The target was a DUF3077 domain-containing protein from Pseudomonas.

Target sequence: MRQYRRVYDLEVNVAYEIKPFENGVLMALASLTYALKKSPGFDSSALDAAAKFFVDIPARGCSDGDDFDAYEWPLSVVQRSVADIEKLLENKGN

Starting minibinder: SPIETLKTILRILKLLAKIFKKAAKDKKNSKQTRVNAQGAYQATLVLIIAVKAQLKKEKAKAQ

All structures and effects on binding were computational predictions, and none was measured.

The first candidate carried L16A/Q38R. In the starting design, the initial baseline, L16 on helix 1 grazed target L32, and Q38 on helix 2 lay against target A59, C62 and Y71. Binding was evaluated for the pair and predicted to suffer greatly. A16 made no steady contact, and R38 kept A59 and Y71 but lost C62. Either lost nonpolar bulk or a poorly accommodated charge could have been responsible.

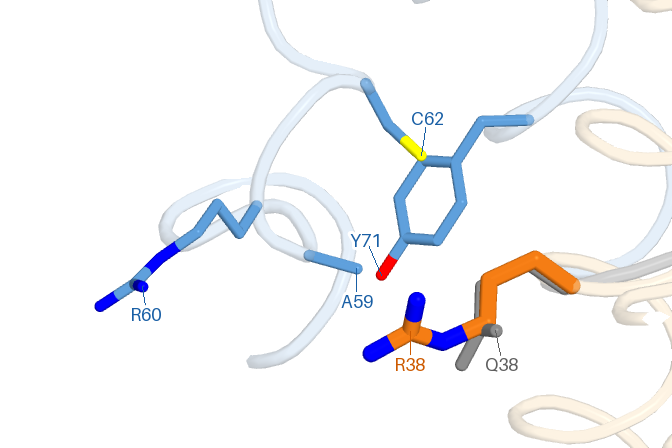
Q38R beside target A59, R60, C62 and Y71, with the old side chain in gray, the new in orange and the target in blue. Dashes in these pictures mark polar contacts in a single prediction; some don't hold up in repeat predictions, and the text doesn't count them.

Q54I replaced a helix 2 glutamine that rested on F42 in a target loop. What followed was a large impairment of modelled binding. I54 still touched F42, so contacts did not explain the loss, although a β-branched side chain may have fitted poorly here.

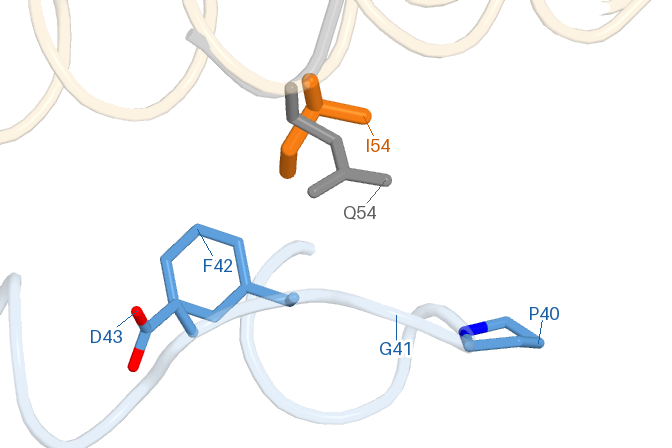
Q54I with target P40, G41, F42 and D43.

V35T altered a helix 2 valine that contacted target C62 and D67. The result was poorer predicted binding. T35 kept both neighbors and added A70 and Y71, but may have paid a cost for partly burying its hydroxyl.

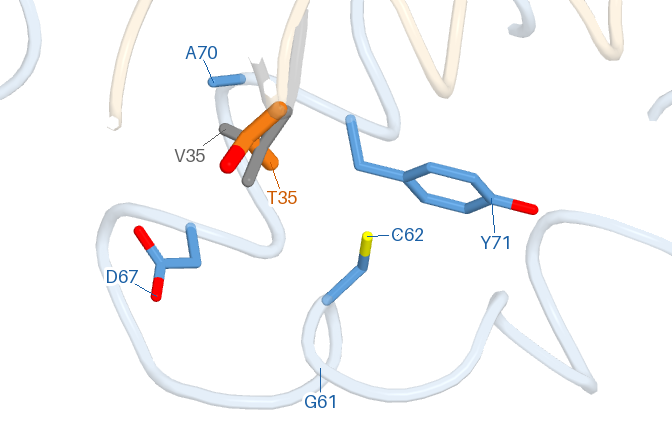
V35T with target G61, C62, D67, A70 and Y71.

V35F/G39I changed the same valine and, one turn along, a glycine that lightly touched target Y71, P74 and L75. The pair was predicted to hurt binding severely. No reliable pose emerged, possibly because one or both larger side chains held helix 2 off the target.

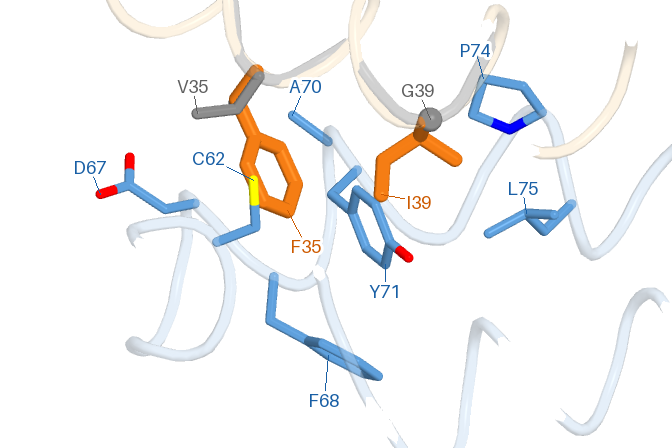
V35F/G39I overlaid on the baseline pose, near target C62, D67, Y71, P74 and L75.

V35A/Q42N shortened both V35 and Q42, a helix 2 residue that lay against target F54 and Y71 and hydrogen-bonded to the latter. Predicted binding was enhanced, and this candidate became the baseline. A35 touched only D67, while N42 retained F54 and the bond to Y71. Binder L13 gained target L32, and binder T33 lost its hydrogen bond to target E22. Shorter side chains may have let the helix settle better, but neither mutation was tested alone.

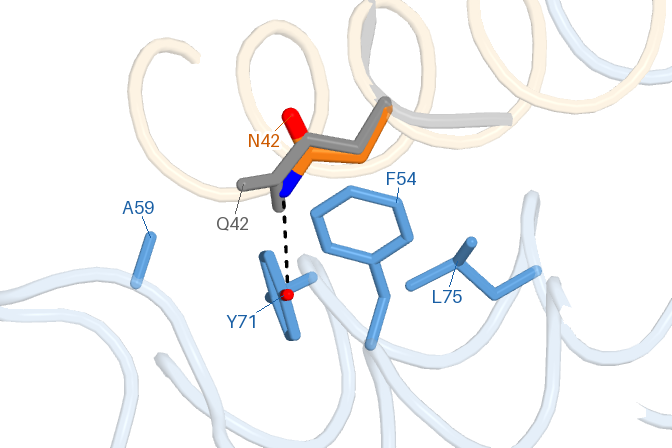
Q42N with target F54, A59, Y71 and L75.

G39N/Q54N altered the glycine facing target Y71, P74 and L75 and the glutamine on target F42. The outcome was far poorer computed binding, with no dependable pose. As with G39I, crowding at position 39 was plausible but could not be separated from the accompanying mutation.

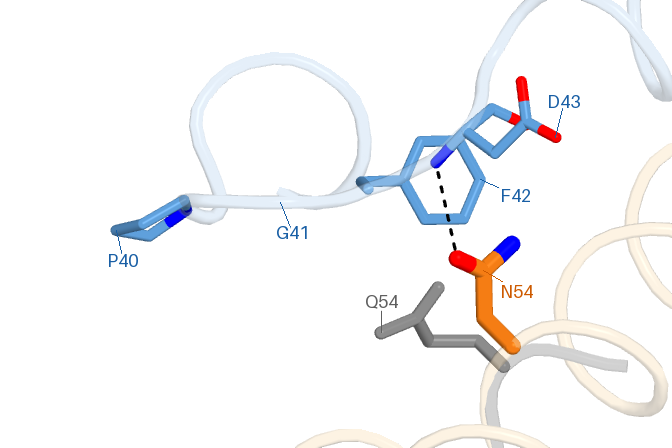
Q54N with target P40, G41, F42 and D43.

N42F/L47K replaced the asparagine bonded to target Y71 and a helix 2 leucine nestled against the target's own L47 and V78. This combination was predicted to weaken binding greatly. The complex could not be modelled with confidence. Placing a charged lysine in a hydrophobic patch was a likely cause, though N42F may have contributed.

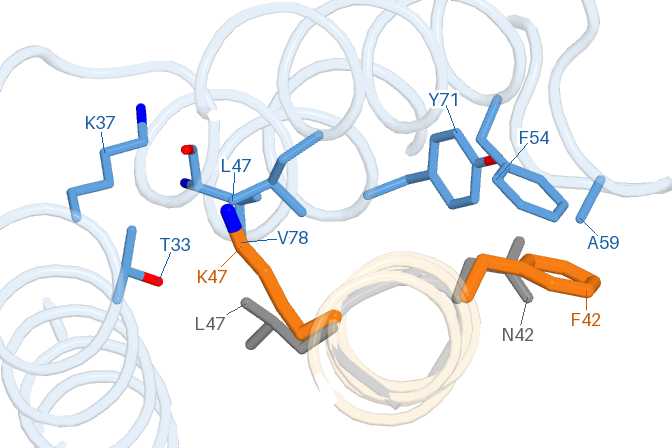
N42F/L47K overlaid on the baseline pose, near target L47, F54, Y71 and V78.

N36D/Q54H changed N36 on helix 2, which touched target A70 and hydrogen-bonded to its backbone, along with the glutamine on target F42. Modelled binding was impaired. D36 lost the hydrogen bond and sat near the likewise negative target E22, while H54 touched G41 and F42. Charge repulsion seemed the likelier explanation.

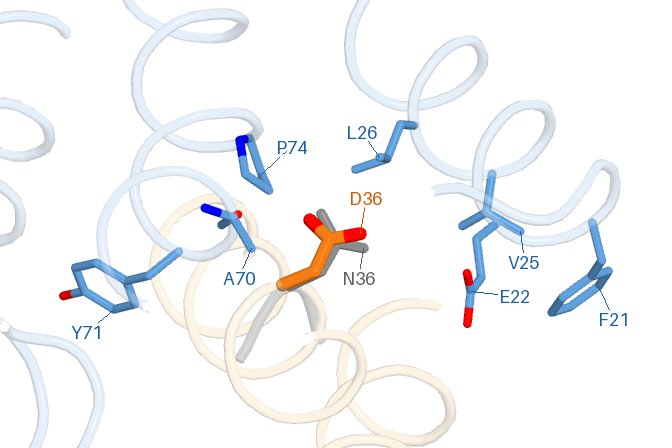
N36D with target E22, V25, L26, A70 and P74.

A43F enlarged a helix 2 alanine that sat against target P74 and L75. The result was much poorer predicted binding. F43 reached L29, P74, V77 and V78, but binder L47 lost target V78 and binder Q54 lost target F42. The ring probably displaced the helix despite making contacts of its own.

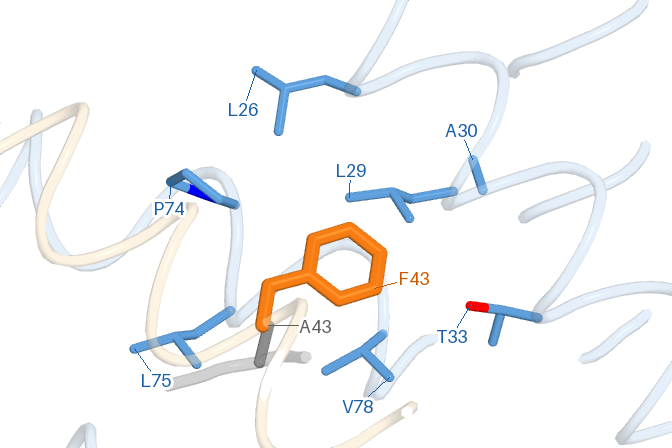
A43F with target L29, P74, L75 and V78.

N42Y replaced the asparagine that touched target F54 and bonded to Y71. It neither helped nor hurt predicted binding, and the baseline was kept. Y42 lay against F54, A59 and Y71, where aromatic packing may have offset the lost hydrogen bond.

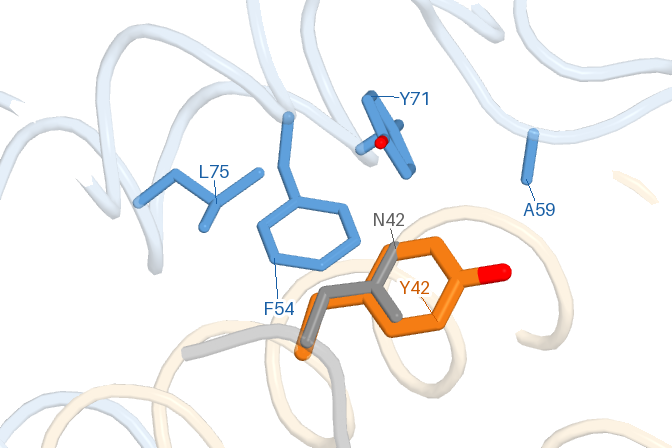
N42Y with target F54, A59, Y71 and L75.

Q54L changed the glutamine on target F42. There was no net effect on modelled binding, so it was not retained. L54 touched both G41 and F42. The contrast with isoleucine, albeit on a different baseline, suggested that shape mattered more than hydrophobicity.

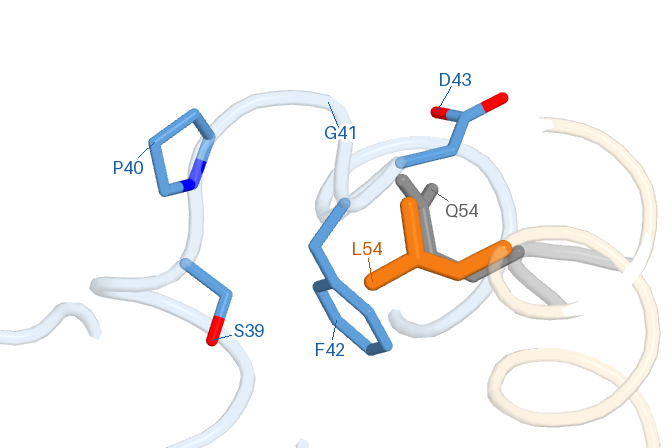
Q54L with target S39, P40, G41, F42 and D43.

A35G/N36D altered the alanine beside target D67 and the asparagine bonded to target A70. Predicted binding was far poorer, and no credible pose was found. Glycine may have destabilized helix 2, compounding the suspected repulsion between aspartate and target E22.

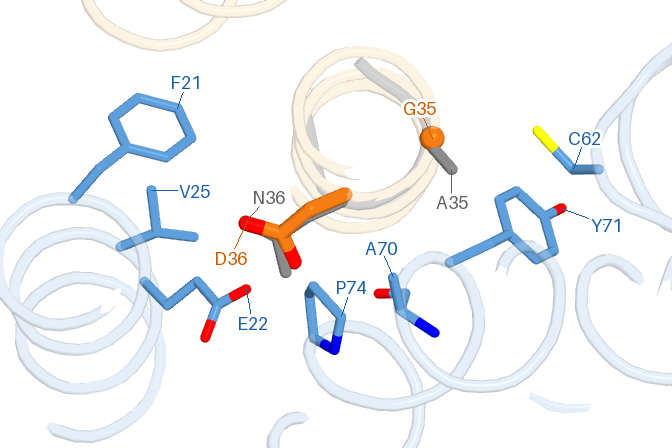
A35G/N36D with target E22, C62, A70, Y71 and P74.

V51L/Q54M changed a helix 2 valine that contacted target L36 and the glutamine on target F42. The pair left predicted binding about the same and was not adopted. L51 kept L36, and M54 spread across S39, G41 and F42, an edge of the site that apparently accepted longer nonpolar side chains without rewarding them.

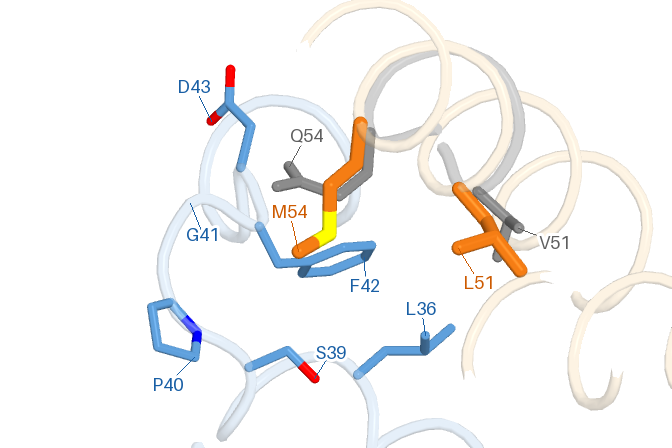
V51L/Q54M with target L36, S39, G41 and F42.

K31Q replaced a helix 2 lysine that formed a salt bridge with target D67. Essentially no change in computed binding followed, and the lysine stayed. Q31 only brushed G61 and D67, suggesting that the bridge contributed little, as is common for ion pairs exposed to water.

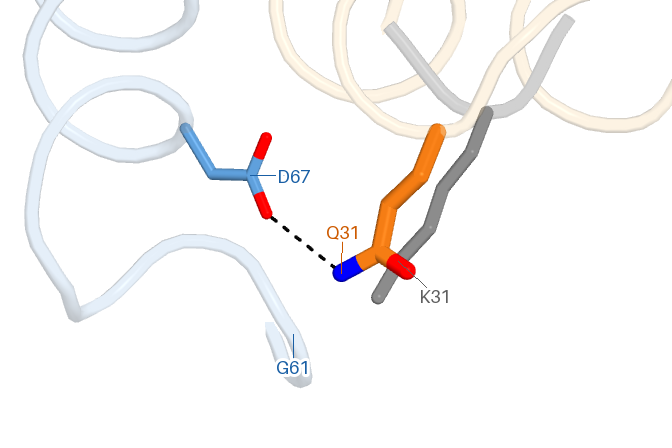
K31Q with target G61 and D67.

N36F replaced the asparagine bonded to the backbone of target A70. The result was improved predicted binding, and this candidate became the baseline. F36 lay among target E22, V25, L26, A70, W73 and P74. Filling this largely nonpolar pocket probably outweighed the lost hydrogen bond.

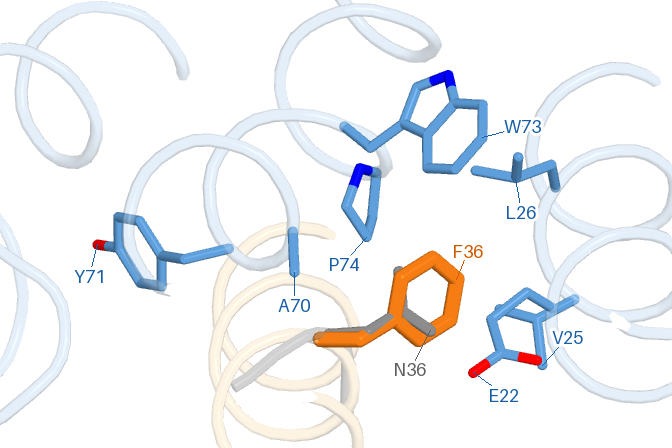
N36F with target E22, V25, L26, A70, W73 and P74.

Q54Y put an aromatic ring in place of the glutamine on target F42. It neither strengthened nor weakened modelled binding and was set aside. Y54 covered target S39 through F42 and hydrogen-bonded to the P40 backbone, while binder I9 lost target L36. The gains and the loss may have cancelled.

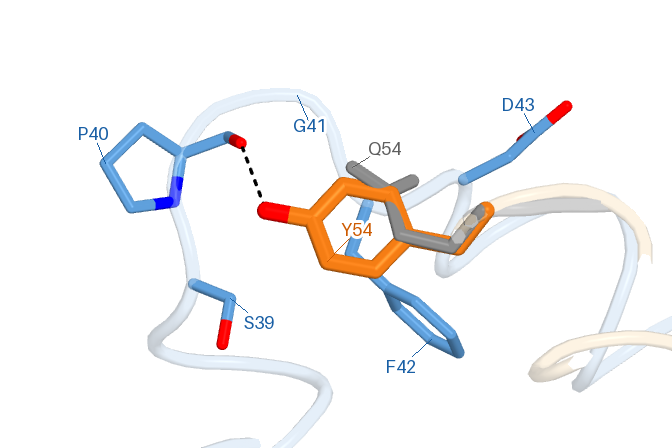
Q54Y with target S39, P40, G41, F42 and D43.

F36I/A50V changed the phenylalanine in the pocket by target W73 and a helix 2 alanine touching target F42. No net effect on binding was predicted, and the baseline stood. I36 retained only E22 and A70, but V50 added target A46 and L47, and binder Q32 gained a hydrogen bond to E22. These gains may have compensated for the emptier pocket.

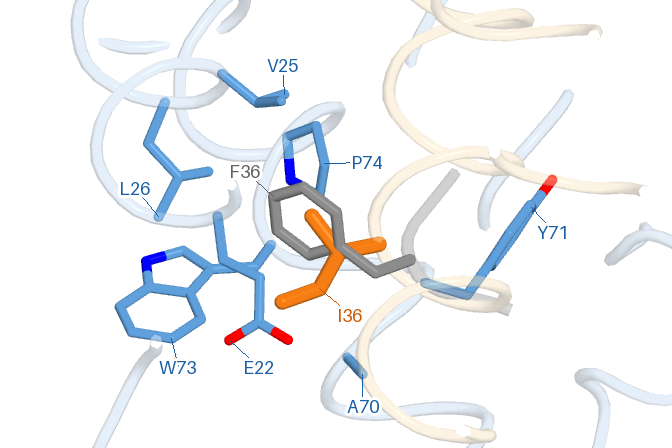
F36I with target E22, V25, L26, A70, W73 and P74.

Q32M altered a helix 2 glutamine that skimmed target D66, D67 and A70. Predicted binding was unaffected, and the mutation was not kept. M32 rested on D66, an acidic surface that presumably offered methionine little.

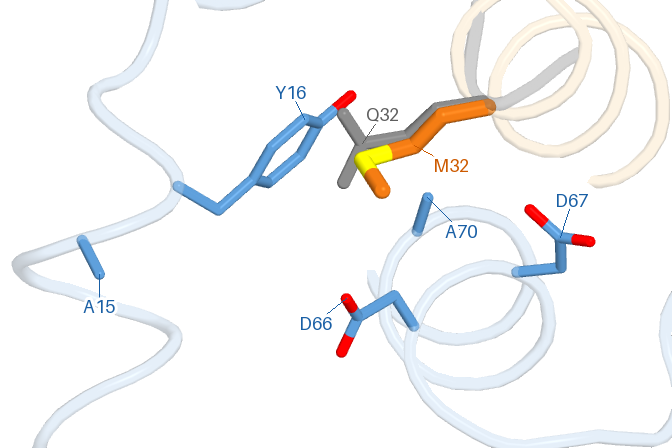
Q32M with target D66, D67 and A70.

N42F/A43I replaced the asparagine bonded to target Y71 and the alanine against target P74 and L75. The pair was predicted to hurt binding. F42 of the binder packed much as tyrosine had, and I43 added target L29, A51 and V78, but binder V46 lost target L47 and A51. Since tyrosine had been tolerated at 42, crowding at 43 was the likelier cause.

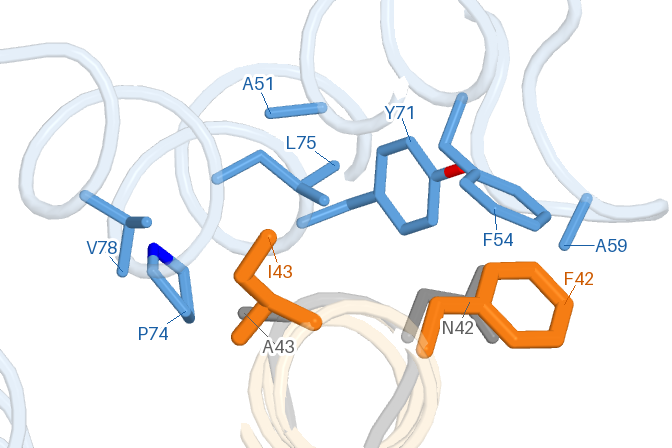
N42F/A43I with target A51, F54, Y71, P74, L75 and V78.

The best design carried V35A/N36F/Q42N. It had a confidently modelled interface and was predicted to bind far better than the start.

Final sequence: SPIETLKTILRILKLLAKIFKKAAKDKKNSKQTRAFAQGAYNATLVLIIAVKAQLKKEKAKAQ

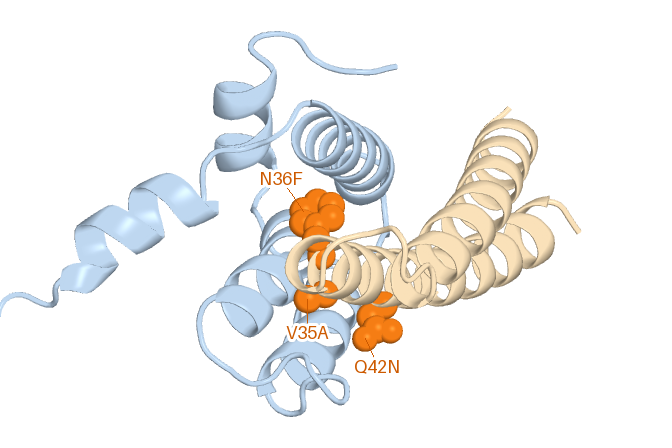
The final complex, with the target in pale blue, the binder in pale orange and side chains differing from the start as orange spheres.

Overall, the predictions favored a closely seated helix 2 with a largely nonpolar face, supported by helix 1 residues I9, I12 and F20 against target L32, L36 and V25. Binder position 36 did best with phenylalanine in the pocket by target V25, L26 and W73, although isoleucine sufficed alongside A50V. Small residues were favored at 35, 39 and 43, namely alanine, glycine and alanine, with the evidence for 35 and 39 coming mostly from paired mutations. Binder V46 and L47 supplied hydrophobic packing, Q38 lay against target C62 and Y71, and position 42 accepted either asparagine bonding to Y71 or tyrosine packing on it. Positions 31 and 32 appeared permissive, and 54 tolerated leucine, methionine and tyrosine. The predictions argued against bulk at 43, threonine at 35 and isoleucine at 54 and, less directly, against any side chain at 39, aspartate at 36 near target E22, and lysine at 47.